Client: How does a nanobody grip a site where acidic side chains lie among exposed hydrophobic ones, across helices and a neighboring strand? The target is antibiotic biosynthesis monooxygenase.

Target sequence: MHAVIVSFTPQQGCADRLEALLLRQASDSLEKERHCQRFDVVRLRNENTFVLYELYRDEDAFRWHLETDHFHAFDQKSAPLVAEKKVLQGDLRQA

Starting nanobody: QVQLQESGGGLVQPGGSLRLSCAASGTTSDTYGHGWYRQAPGKERELVASIRFSGRLNYAESVEGRFTISRDNVKNTLYLQMNSLKPEDTAMYYCRDPLRGSWGQGTQVTVSS

Structure prediction before any mutation:
Amino acid sequence: MHAVIVSFTPQQGCADRLEALLLRQASDSLEKERHCQRFDVVRLRNENTFVLYELYRDEDAFRWHLETDHFHAFDQKSAPLVAEKKVLQGDLRQA
Amino acid sequence: QVQLQESGGGLVQPGGSLRLSCAASGTTSDTYGHGWYRQAPGKERELVASIRFSGRLNYAESVEGRFTISRDNVKNTLYLQMNSLKPEDTAMYYCRDPLRGSWGQGTQVTVSS
């Protein structure tokens, strides 16, 4: 399975607004994408950071995720709220 | 890693044209889609145009019919052709990679008589 790990650092004062958008994207991906198998949103304690854990059937399923209207809506709305985004991709070896 | 560098901004008269370029280096630009955003003084950064990996195009209503986004995969370059420019198009224009959340440094477009 294709794993994607994302961290978001919100702009100052934007954490709650960003969280709402992240939860909306998680719900949309799980409901609308047949091959999105996991989409966890974690708000770190005592840090201004969210960490996402996403699982897709394969790289093509992740590429499809990036083509969806709900991903682009999320990106457009969240872009001014985010100070830093980091993305890691890999293969799930043990669940 | 992806580095984005915009160019082609400048000062033009109303009704004029400019062509913006965004050179991508590092990973291939054809994998994930790209977009152009702009930010006018005192306003939030807004989407102007985007092109998805599939080739699907989106435009802000305020620029549709006047601006054209395109991509040259040989040069790894994203373009924005801006025609019939208006004073309200005055802004800093940025290239964005949505997957990585990357921005270029921006290129200024000023439409003034």
């Amino acid at each position: 399975m294709h794993a994607v790990i994302v961290s978001f650092t919100p702009q100052q004062g934007c954490a709650d607004r960003l969280e709402a958008l992240l939860l909306r994207q998680a719900s949309d991906s799980l409901e609308k994408e047949r091959h999105c198998q996991r989409f966890d949103v974690v708000r770190l304690r005592n840090e201004n950071t969210f960490v996402l854990y996403e699982l897709y059937r394969d790289e093509d399923a992740f590429r499809w995720h990036l083509e969806t209207d709900h991903f682009h809506a999320f990106d457009q709305k969240s872009a001014p709220l985010v100070a830093e985004k980091k993305v890691l991709q890999g293969d799930l070896r043990q669940a | 890693q992806v580095q984005l560098q915009e160019s082609g901004g400048g000062l033009v008269q109303p009704g004029g044209s400019l062509r913006l370029s965004c050179a991508a280096s590092g990973t291939t630009s054809d994998t994930y889609g790209h977009g152009w955003y702009r930010q006018a003084p005192g306003k939030e950064r807004e989407l102007v145009a985007s092109i998805r990996f599939s080739g699907r195009l989106n435009y802000a209503e305020s620029v549709e019919g006047r601006f054209t986004i395109s991509r040259d995969n040989v040069k790894n370059t994203l373009y924005l052709q801006m025609n019939s420019l208006k004073p309200e198009d005055t802004a800093m224009y940025y290239c964005r990679d949505p997957l990585r959340g990357s921005w270029g440094q921006g290129t200024q477009v000023t439409v003034s008589s």

Consultant: It has to replace the water it strips from polar groups while covering the greasy ones. All structures and binding effects here are computed, not measured. Numbering is sequential along each chain, not an antibody scheme, and residues are the nanobody's unless assigned to the target.

Client: In CDR2, the F53 backbone hydrogen-bonds to target E67, and R56 forms a salt bridge with target D69. Are F53G and R56K tolerated?

Consultant: Yes, and predicted affinity even improves, making this the incumbent, the design that edits build on. Both contacts survive, suggesting that the ring is dispensable and lysine supplies enough charge.

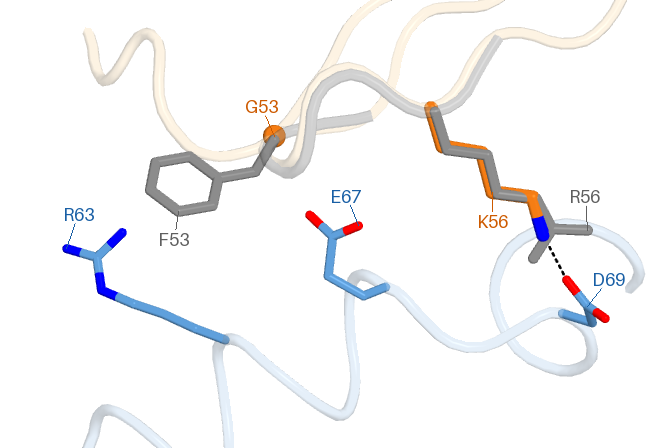
F53G and R56K near target R63, E67 and D69, with old side chains gray, new ones orange and target residues blue. Throughout, dashed lines are the polar contacts of just the one model drawn; the discussion ignores those that don't recur across predictions.

Client: In CDR3, R96 pairs with target D75 and touches target A79, while R100 grazes target K85. Which way does affinity move with R96K and R100D?

Consultant: Sharply downward, in the prediction. K96 keeps the salt bridge but loses target A79, and L99 loses its backbone bond to target K85. Charge alone may not suffice at 96, though R100D could share the blame.

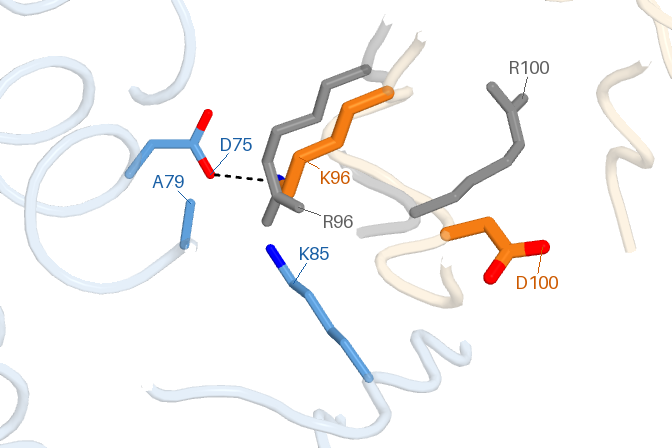
R96K and R100D near target D75, A79 and K85.

Client: Y32 has no steady contact, while R52 bonds to the backbone of target E67, pairs with target D69 and rests against target H72. Do Y32L and R52G make a poorer binder?

Consultant: Yes, a far poorer one is predicted. G52 only brushes target H72, and G53 and S54 lose their bonds to target E67. The arginine probably anchors the loop.

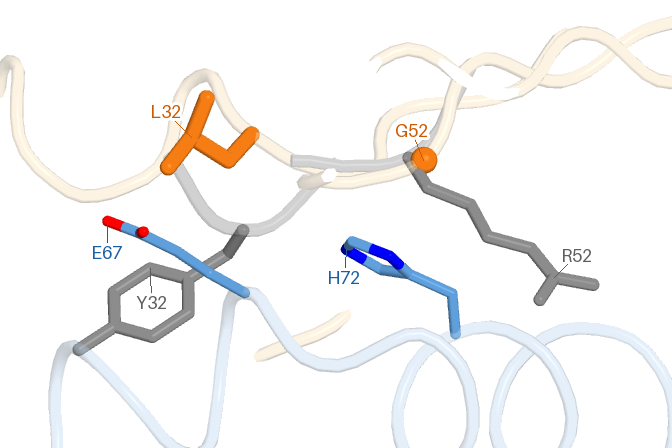
R52G and Y32L near target E67 and H72, with the old binder overlaid on the new pose.

Client: Near the R96 salt bridge, P98 touches target F71 and D75, L99 touches target F62 and L66, and both backbones bond to target K85. Do R96P, P98K and L99R improve the binder?

Consultant: It appears not; modelled binding is far worse. No reliable arrangement emerges, so blaming lost charge pairing and hydrophobic packing is only an inference.

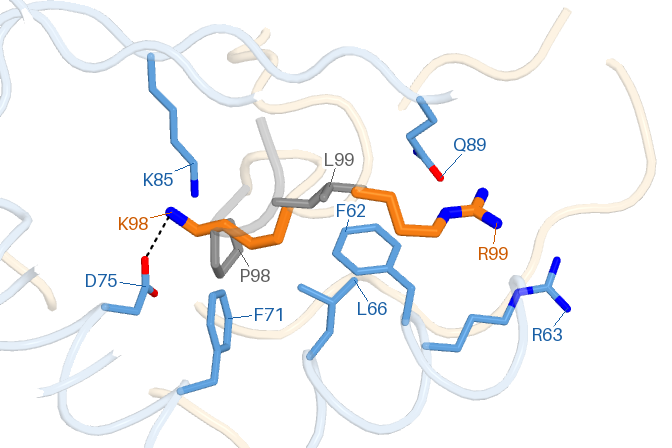
L99R and P98K near target F62, L66, F71, D75 and K85.

Client: R96V alone replaces the arginine that meets target D75 and A79. Better, worse or a tie?

Consultant: Far worse, as computed. Valine finds no stable contact, and P98 and L99 lose their backbone bonds to target K85. The arginine's reach and charge seem to position CDR3.

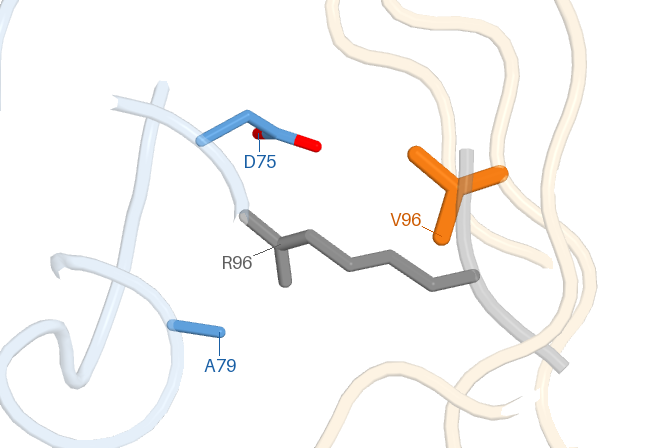
R96V near target D75 and A79.

Client: T31 has no steady partner, S54 hydrogen-bonds to target E67, and L99 covers target F62 and L66. Does binding fall with T31I, S54R and L99E?

Consultant: Yes, predicted binding falls. R54 loses the side-chain bond to target E67, and E99 gains a bond to target Q89 but leaves target F62. A carboxylate likely suits that hydrophobic patch poorly, though its effect is not isolated.

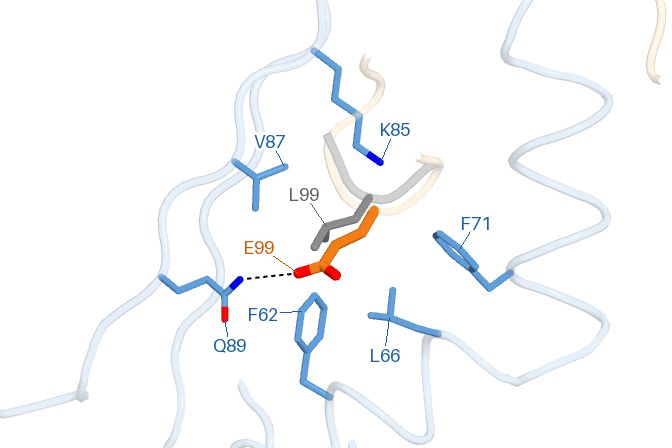
L99E near target F62, L66, K85 and Q89.

Client: Neither T31 nor Y32 holds the target steadily. Are T31D and Y32V tolerated?

Consultant: Yes, with expected affinity about unchanged, so the incumbent stays. D31 pairs with target R63 and V32 meets target L66, perhaps only repaying the cost of displacing water.

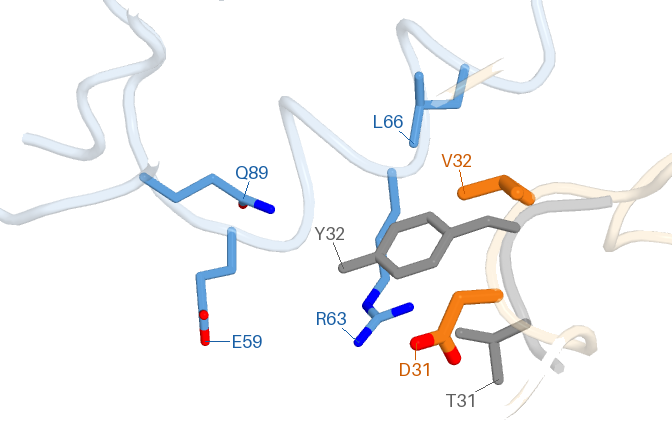
Y32V and T31D near target R63 and L66.

Client: P98 lies against target F71 and D75. Where does P98S take affinity?

Consultant: Upward, by prediction, giving a new incumbent. Serine keeps the backbone bond to target K85 and adds a hydrogen bond to target D75, while framework E44 pairs with target R17. A small hydrogen-bond donor probably suits the acid better than proline's ring.

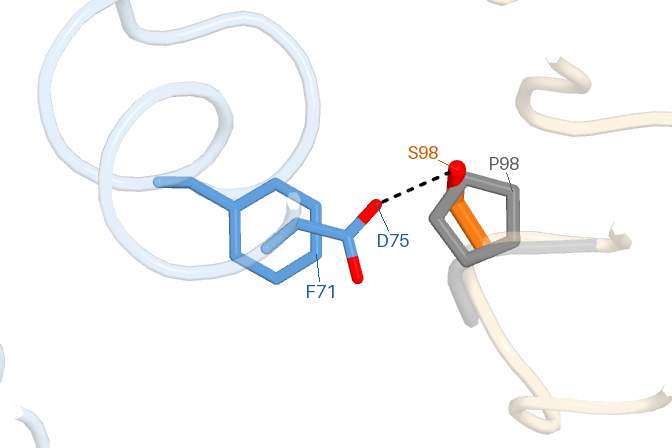
P98S near target F71 and D75.

Client: Y32 now touches target R63 and L66, R52 holds target E67, D69 and H72, and S54 bonds to target E67. Is the design with Y32W, R52I and S54T poorer?

Consultant: Yes, far poorer in the model. Some packing remains, but the salt bridge from 52 and the loop's hydrogen bonds to target E67 vanish. Packing apparently cannot replace that polar network.

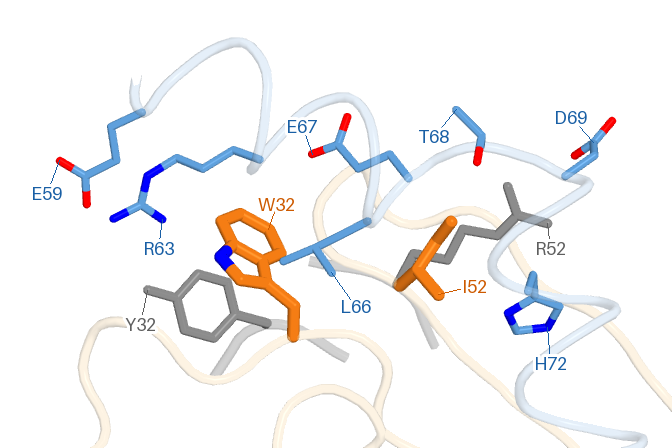
R52I and Y32W near target R63, L66, E67, D69 and H72.

Client: S98 bonds to target D75 and K85. Does S98H improve things?

Consultant: It appears not; predicted binding worsens. Histidine leans on target H72 and loses both bonds, probably because it is too bulky for serine's place.

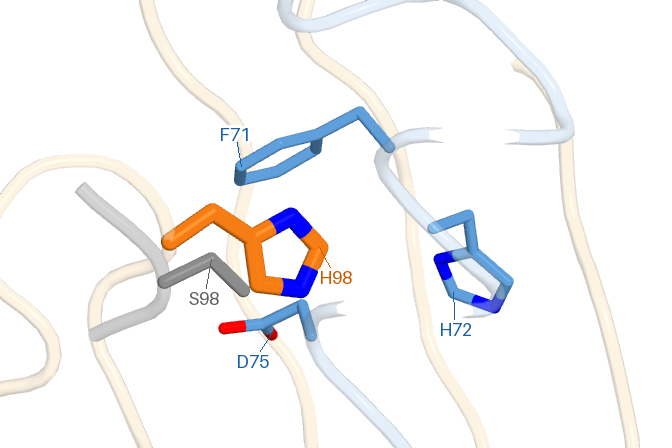
S98H near target F71, H72 and D75.

Client: N58 only skims target Q76, as R100 does target K85. How would you tag N58D with R100Y?

Consultant: Better, as predicted, and both edits carry forward. D58 meets target H72 and Y100 covers target V87, although Y32 loses its packing. An aromatic ring plausibly suits valine, and an acid histidine, but either edit could explain the gain.

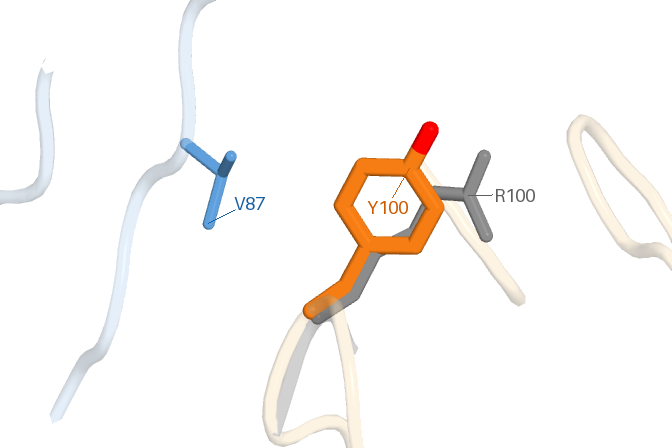
R100Y near target V87.

Client: D30 has no lasting contact. Does binding drop after D30S?

Consultant: No, computed binding stays about level, and the incumbent stands. Serine finds no partner either, presumably lying outside the interface.

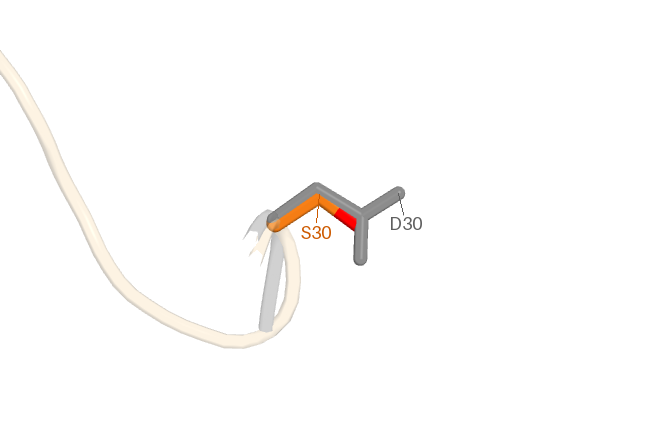
D30S, with no target residue near enough to draw.

Client: G53 and S54 both hydrogen-bond to target E67. Are G53H and S54N tolerated?

Consultant: No, predicted affinity is lost. N54 keeps its bonds, but H53 loses the backbone bond and D58 leaves target H72. Despite new contacts elsewhere, the larger side chains may unsettle the turn.

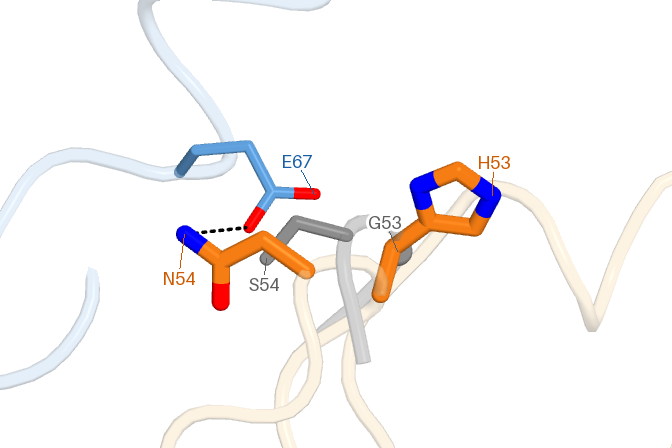
S54N and G53H near target E67.

Client: D58 rests against target H72. Which way does D58Q move affinity?

Consultant: Essentially nowhere, in the prediction, so D58 stays. Glutamine hydrogen-bonds to target Q76 instead, apparently an even trade, which suggests the negative charge is unnecessary.

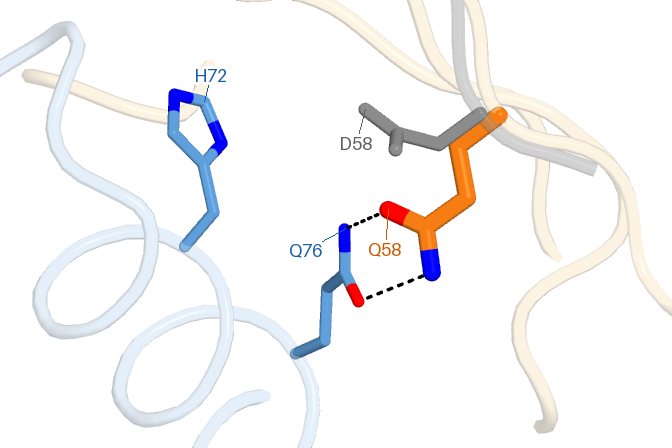
D58Q near target H72 and Q76.

Client: G33 has no steady contact, S98 bonds to target D75 and K85, and Y100 covers target V87. Do G33P, S98A and Y100H give a poorer binder?

Consultant: Yes, poorer as modelled. P33 reaches target L66 and H72, and A98 touches target F71, but the bond from 98 to target D75 and the packing on target V87 disappear. Those losses probably outweigh the gains.

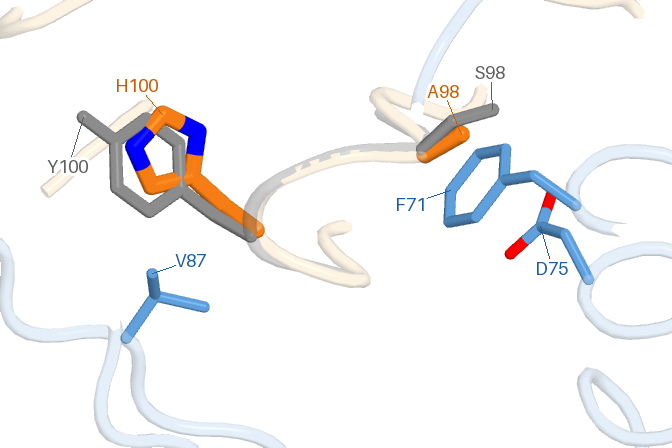
S98A and Y100H near target F71, D75 and V87.

Client: In CDR1, T28, S29 and H34 all lack stable target contacts. Is the binder improved by T28A, S29I and H34F?

Consultant: It appears so; predicted binding improves, and this becomes the incumbent. None of the new residues engages the target, though R52 gains packing against target E67. The contacts do not really explain the result.

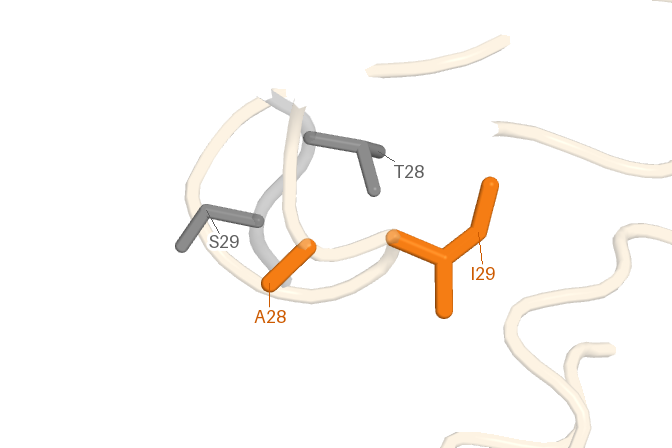
T28A and S29I, with the old binder overlaid on the new pose and no target residue near enough to draw.

Client: G101 just brushes target K85. Is G101S better, worse or a tie?

Consultant: A predicted tie, so glycine stays. Serine settles against target K85 while Y37 leaves target Q76, and the changes may cancel.

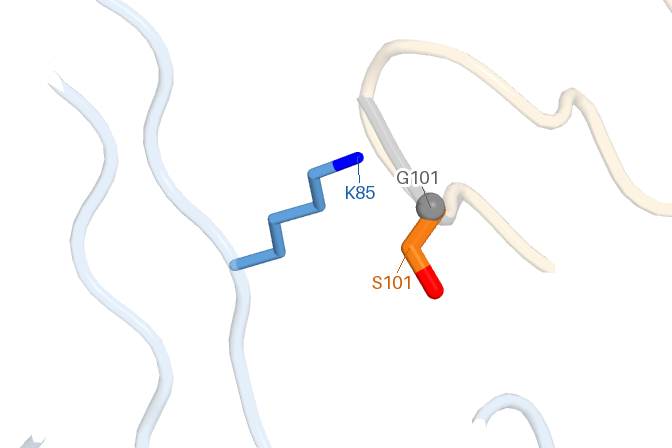
G101S near target K85.

Client: R52 and R96 form salt bridges with target D69 and D75, respectively. Does binding go down with R52F and R96P?

Consultant: Yes, it is expected to fall steeply, and no trustworthy complex emerges. Losing both positive anchors is a likely cause.

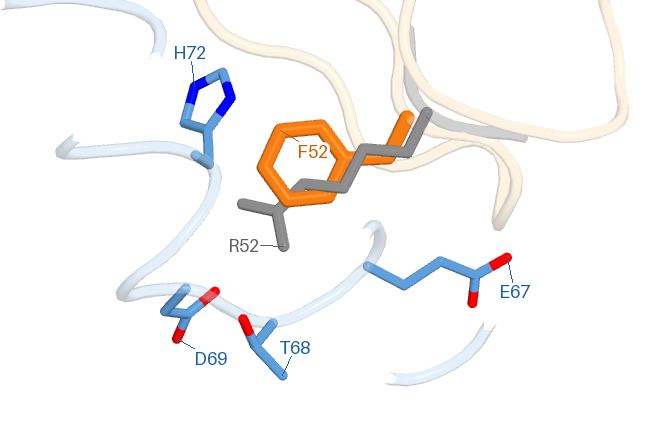
R52F near target E67, T68, D69 and H72.

Client: G53 bonds to target E67, while L99 covers target F62 and L66 and bonds to target K85. Are G53A and L99P tolerated?

Consultant: No, much predicted affinity is lost. A53 keeps its bond, but P99 leaves target F62, S98 loses its backbone bond to target K85, and R96 sits near that lysine's like charge. Proline may distort CDR3, though alanine could contribute.

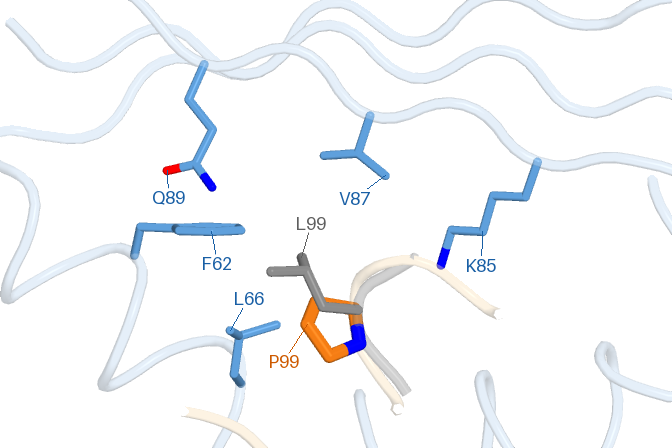
L99P near target F62, L66 and K85.

Client: Which design is best overall?

Consultant: The incumbent carrying T28A, S29I, H34F, F53G, R56K, N58D, P98S and R100Y. It is predicted to bind far better than the start, with a confidently modelled interface.

Final sequence: QVQLQESGGGLVQPGGSLRLSCAASGTAIDTYGFGWYRQAPGKERELVASIRGSGKLDYAESVEGRFTISRDNVKNTLYLQMNSLKPEDTAMYYCRDSLYGSWGQGTQVTVSS

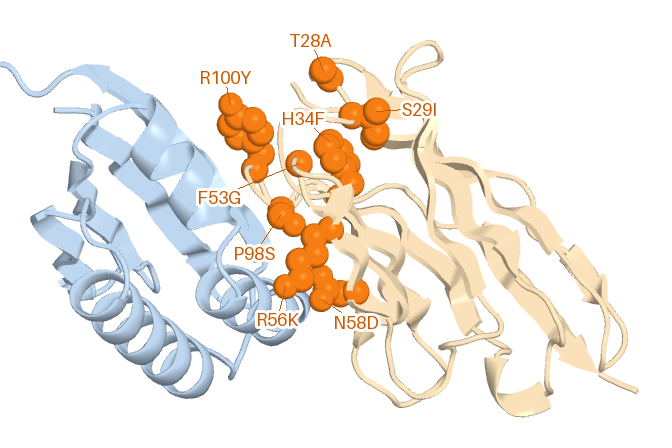
The final complex, with the target pale blue, the binder pale orange and side chains that differ from the start as orange spheres.

Client: What does this target want from a binder?

Consultant: The predictions favor arginines at 52 and 96, facing target D69 and D75, with K56 also pairing with target D69. They favor small residues at 53 and 54 to hydrogen-bond with target E67, and a small donor, serine, at 98 for target D75. Leucine at 99 covers target F62 and L66, tyrosine at 100 covers target V87, and the backbone at 98 and 99 holds target K85. Framework Y37, L47 and W103 add packing around target Q76 and A79.

Positions 30, 31, 32, 58 and 101 look more forgiving. The predictions argue against replacing either arginine, adding bulk at 53, 54 or 98, or putting charge or proline at 99, although among those warnings only the ones for 96 and 98 rest on single edits.